A binder at this site on a HIT family protein has to deal with a chemically mixed surface. An exposed strand edge offers backbone hydrogen bonds, while the helical face beside it sets leucines and alanines among charged side chains that are costly to strip of water. All structures and effects on binding described here are computed rather than measured, and they may be mistaken.

Target sequence: MNCIFCNIPPEAYVVENTHFFAIKDRAPVTKGHALIISKRHFQTFFEVSPEEILYLREIVLLLKAALDDEFQPEGFNLGMNCGRHAGQTIFHFHLHIIPRYADDNPDEKTGGLREYIQDIL

Starting minibinder, 82 residues: MTIKEKMEEEADENGFEVISIAPLREDPSMKRHLLRRARIVARDVAEFHRSQGDKDAEVRIVLDRDKKTGRGFLFILKKKEQ

Predicted complex (target, then binder):
Amino acid sequence: MNCIFCNIPPEAYVVENTHFFAIKDRAPVTKGHALIISKRHFQTFFEVSPEEILYLREIVLLLKAALDDEFQPEGFNLGMNCGRHAGQTIFHFHLHIIPRYADDNPDEKTGGLREYIQDIL
Amino acid sequence: MTIKEKMEEEADENGFEVISIAPLREDPSMKRHLLRRARIVARDVAEFHRSQGDKDAEVRIVLDRDKKTGRGFLFILKKKEQ
């Protein structure tokens, strides 16, 4: 109802399919950082349906191809925070896709999921 | 009026629905790469829907360009269940 992800205009979509759309993150960790957001309002991965899981994989693959084309990253982090105490602040399903680059090492701790789990996603 | 709306209308007229939309670049090597991925996606989507009872599931890839903006798009279409 007052969900900001429910009200994202289609003009912002980078890629979309039947169940998901992707937008650029407004505060990117790295260039090309994007969010894959569900069109249906539900809160976490634990509520994803079987059809939705197929379409999630497919939008990830298409978005990756677009990011490869634009940014030539060396790798990706994929992450989601499920629940308030895991750092979720917007209670509408979203998956972070974060391109990583060869010189992306600010403290020799960059890029690992262990770091994200302990600090932020 | 938009290229998305035009594709949705054309697809519907032919018994299909648009299930994916992705931007298409003009670089031939990148176009080939995206098409290769889209073909895998189309196969997997068709196979999934067949496994769920839509035995005649058919998925197609269509490329089109918005004449007003010059932006190219790849669409994936799925045949509507009869």

The binder's first strand pairs with the target through backbone hydrogen bonds from I19 to target T18 and from I21 to target E16. Its second helix lies along the helical face. Each variant makes one substitution in the parent, meaning the best design so far.

D44->Y, in the binder's second helix, replaces an aspartate that forms a salt bridge with target R57 and sits near the like charge of target E58. The substitution is predicted to be damaging, and the variant has no reliable docked arrangement. Losing the salt bridge probably costs more than easing the repulsion returns.

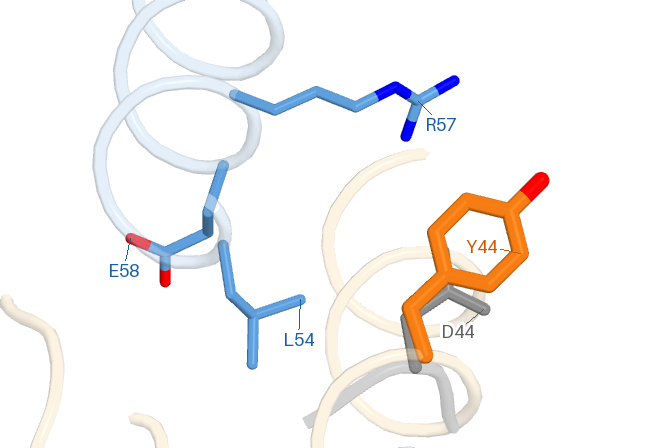
D44->Y, with the old side chain in gray, the new one in orange, and target L54, R57 and E58 in blue. In every panel, a dashed line is a polar contact in that particular model; the text follows the consensus of the predictions, so the two can differ.

One turn along the helix, F48->M exchanges a ring that rests against target E51 and L54. This variant comes out behind in the prediction, with its placement uncertain. Flexible methionine may cover this patch less well than a broad, rigid ring.

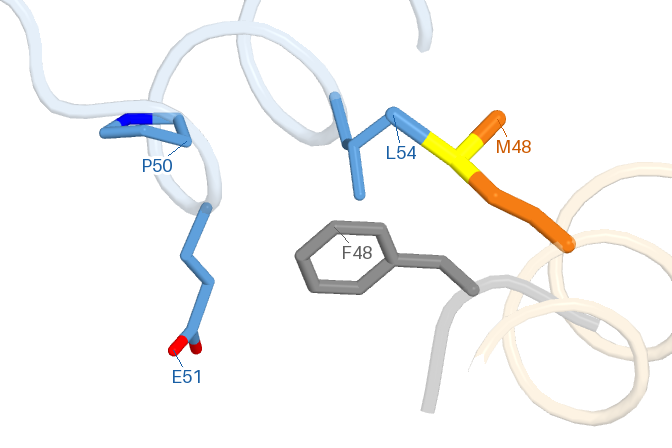
F48->M beside target P50, E51 and L54.

V18->E changes a first-strand valine that only grazes target T18. It is predicted to be severely damaging, and no dependable complex emerges. So faint a contact does not explain the loss, though valine's preference for strands may help hold the pairing edge in shape.

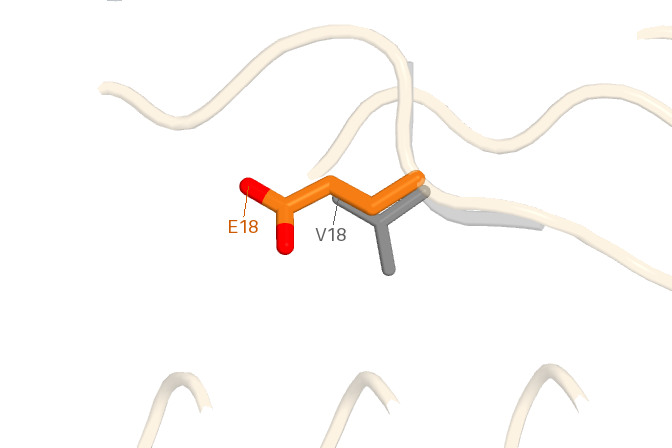
V18->E laid onto the parent's pose, with no target residue close enough to be drawn.

Farther along that strand, P23->F replaces a proline in marginal contact with target V14 and V15. The change is predicted to be tolerated, with no real gain, and the parent stays. Phenylalanine lies against target Y13, V14 and V15 and makes a backbone hydrogen bond with V14, while binder H33 and L34 pick up contacts with target D69. Why these additions bring no benefit is unclear.

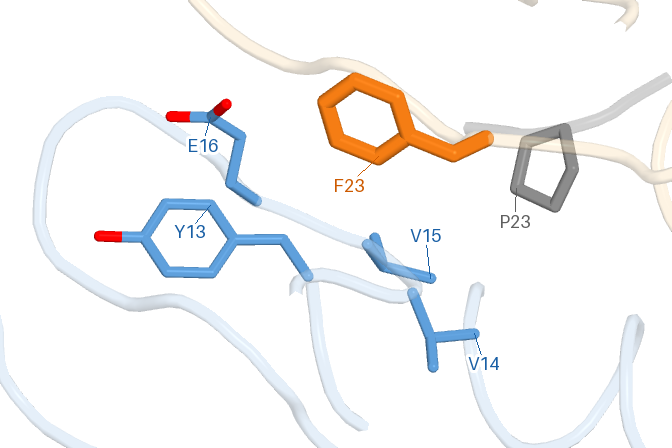
P23->F with target Y13, V14, V15 and E16.

E8->R reverses a charge in the binder's first helix, where the glutamate has no lasting contact with the target. The variant comes out far ahead in the prediction and becomes the parent. R8 forms a salt bridge with target E16, which is also the partner of binder K4. Trading an acid for a base near E16 likely outweighs the arginine's proximity to positively charged target K39.

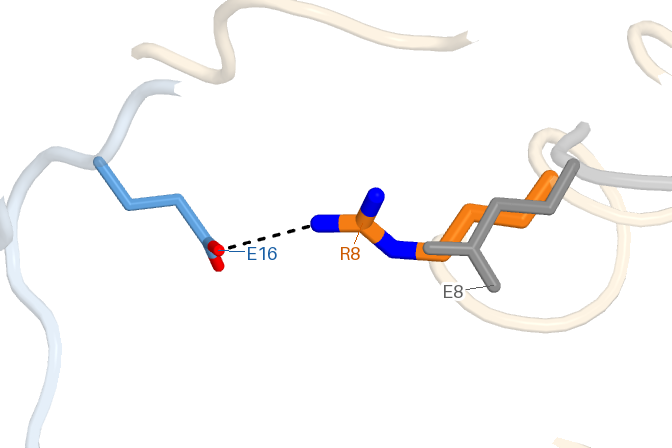
E8->R and target E16.

V41->K alters a second-helix valine nestled against target E58 and L62. The prediction puts this variant far behind, without a settled binding mode. Lysine could in principle pair with E58, but the spot appears too tight and nonpolar for a long, charged side chain.

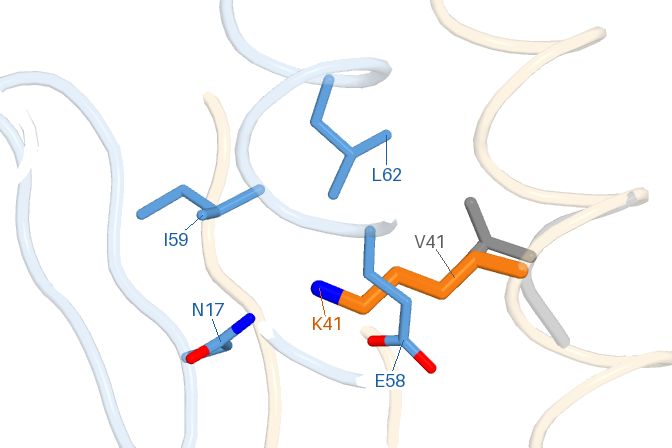
V41->K laid onto the parent's pose, with target N17, E58, I59 and L62.

In the first helix, K4->T replaces the lysine that forms a salt bridge with target E16. This is predicted to be strongly damaging. Threonine makes no persistent target contact, although binder S20 gains a hydrogen bond to the E16 backbone. Even with R8 present, the lysine's reach and charge seem to matter.

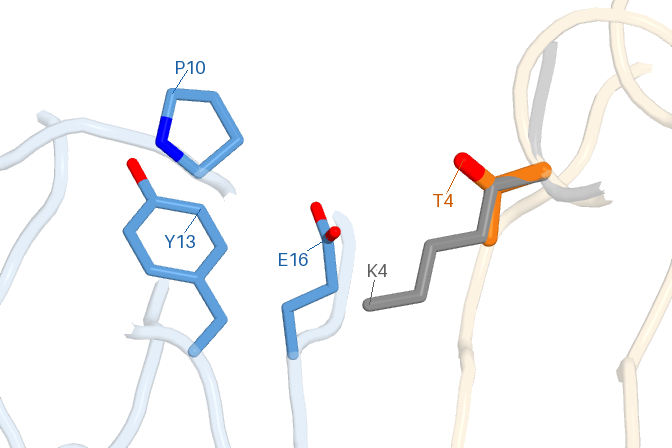
K4->T with target P10, Y13 and E16.

I21->L swaps isomers in the first strand, where isoleucine both leans on target E16 and hydrogen-bonds to its backbone. The variant falls far behind in the prediction and cannot be placed on the target with confidence. Leucine has the same backbone groups, so the likely cause is shape: branching at the beta carbon, as in isoleucine, favors an extended strand.

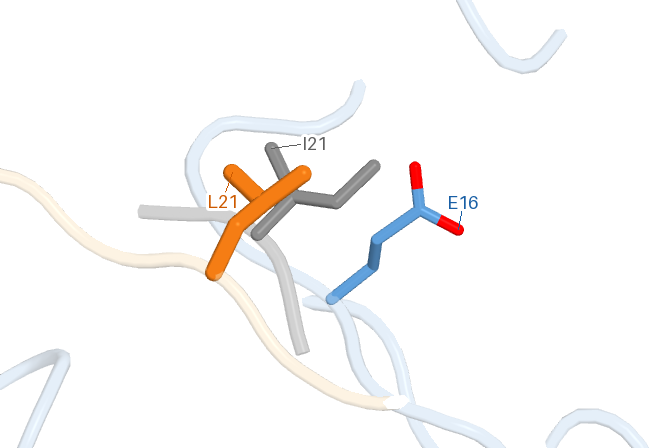
I21->L next to target E16.

H49->I, near the end of the second helix, replaces a histidine that hydrogen-bonds to target Y55. It is predicted to be highly damaging, leaving the docking unresolved. An isoleucine side chain cannot make that bond, which may help position this end of the helix.

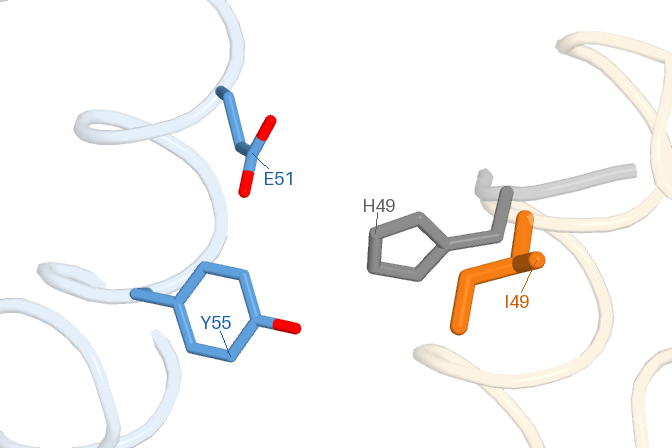
H49->I with target E51 and Y55.

P23->I returns to the strand proline, which in this parent lightly brushes target V14, V15 and A66. The variant comes out behind in the prediction. Isoleucine contacts target V14 and bonds to its backbone, binder K4 bonds to the backbone of target P10, and binder K31 and H33 engage target D69. However, binder R25 and M30 lose their hold on D69, including the R25 salt bridge. Since phenylalanine was tolerated in the earlier parent, this rearrangement is a likelier cause than the loss of proline itself.

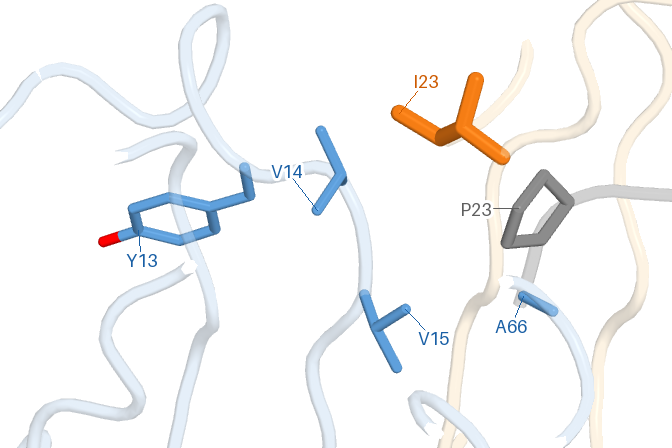
P23->I among target Y13, V14, V15 and A66.

R37->F replaces a second-helix arginine that only skims target A65. The substitution is predicted to be strongly advantageous and joins R8 in the parent. The ring settles against target L61 and A65, plausibly burying nonpolar surface that the charged arginine covered poorly.

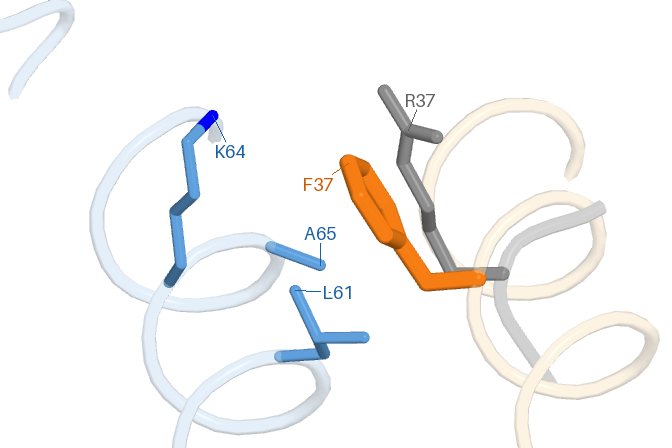
R37->F with target L61, K64 and A65.

F48->Y adds a hydroxyl to the binder ring lying on target E51 and L54. The variant comes out about level in the prediction and is not carried forward. Tyrosine keeps the same contacts. Together with the methionine result, this suggests that the aromatic ring is what counts here.

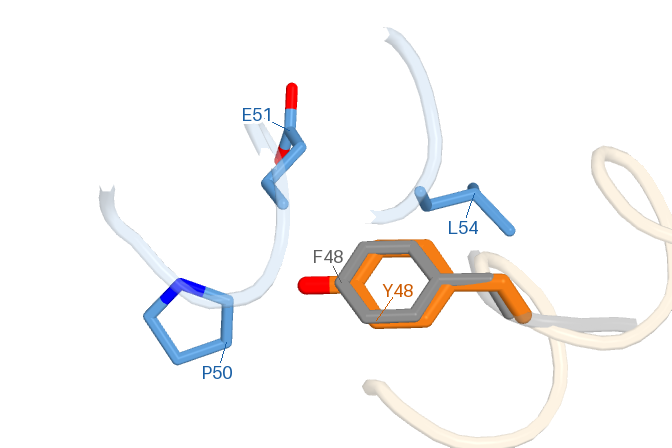
F48->Y beside target P50, E51 and L54.

S20->A removes the hydroxyl from a first-strand serine that touches target N17 and hydrogen-bonds to target E58. It is predicted to be tolerated but no better, so serine stays. Alanine still touches N17, and binder D44 now contacts E58, bringing like charges close. The serine's hydrogen bond appears dispensable.

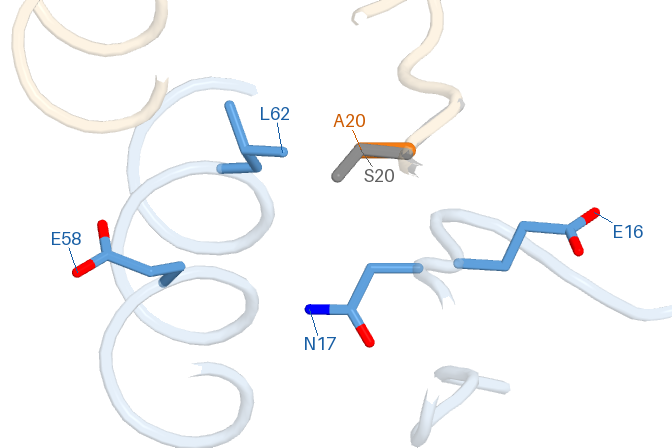
S20->A with target E16, N17, E58 and L62.

Early in the second helix, H33->R replaces a histidine that sits against target A65 and D68 and hydrogen-bonds to D68. The prediction places this variant behind the parent. Arginine makes only glancing contact with target D68 and D69. A complementary charge apparently cannot make up for the fit of the compact ring.

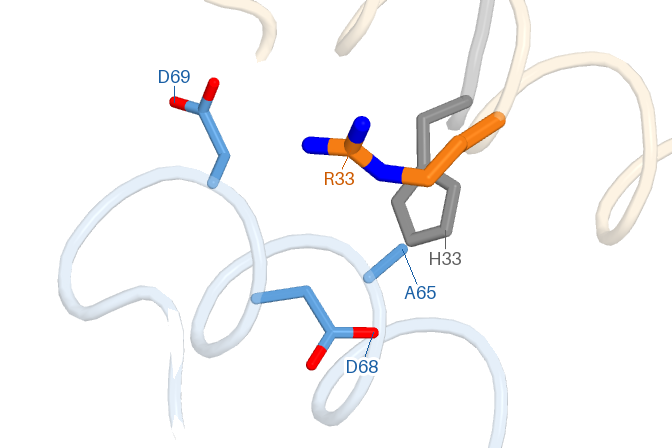
H33->R near target A65, D68 and D69.

A38->R lengthens a second-helix residue that just reaches target L62. The change is predicted to be very damaging. Arginine finds no stable partner on the target, and binder H33 loses both its packing and its hydrogen bond with target D68. A bulky, charged group may not fit here without shifting the helix.

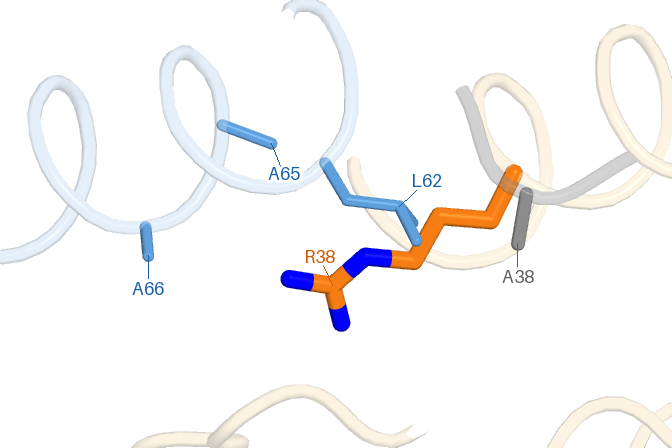
A38->R with target L62, A65 and A66.

L34->M, in the same helix, replaces a leucine in faint contact with target L62 and A65. This variant comes out ahead in the prediction and becomes the parent. Methionine fits against target A65 and A66, while binder R25 gives up its packing and salt bridge with target D69. The unbranched chain probably reaches the shallow alanine surface more easily than leucine does.

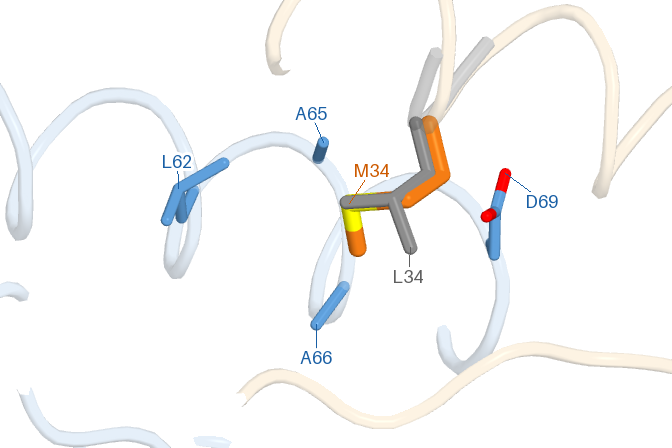
L34->M with target L62, A65, A66 and D69.

The best design overall carries E8->R, R37->F and L34->M. It comes out far ahead of the start in the prediction, and its interface is modelled with confidence.

Final sequence: MTIKEKMREEADENGFEVISIAPLREDPSMKRHMLRFARIVARDVAEFHRSQGDKDAEVRIVLDRDKKTGRGFLFILKKKEQ

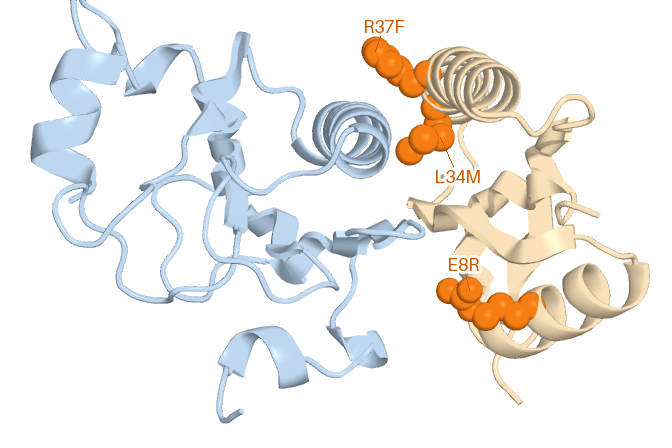
The whole final complex, with the target in pale blue, the binder in pale orange, and side chains that differ from the start as orange spheres.

Against this target, the predictions favor a binder strand paired with target E16 and T18, with beta-branched residues at binder positions 18 and 21. Serine or alanine serves at position 20, and neither replacement tried improves on proline at 23. They also favor long, basic side chains at binder positions 4 and 8, near target E16, although only R8 holds that salt bridge in the final model.

Along the binder's second helix, the preference is for a nonpolar center over target L61, L62, A65 and A66: methionine at 34, phenylalanine at 37, a small residue at 38 and valine at 41. An aromatic ring at binder position 48 covers target L54. Polar partners flank this center, with binder H33 meeting target D68, binder D44 meeting target R57, and binder H49 meeting target Y55. The predictions argue against replacing those partners, against putting charge at binder positions 18, 38 or 41, and against assuming that a similar side chain or an added contact will preserve or improve the fit.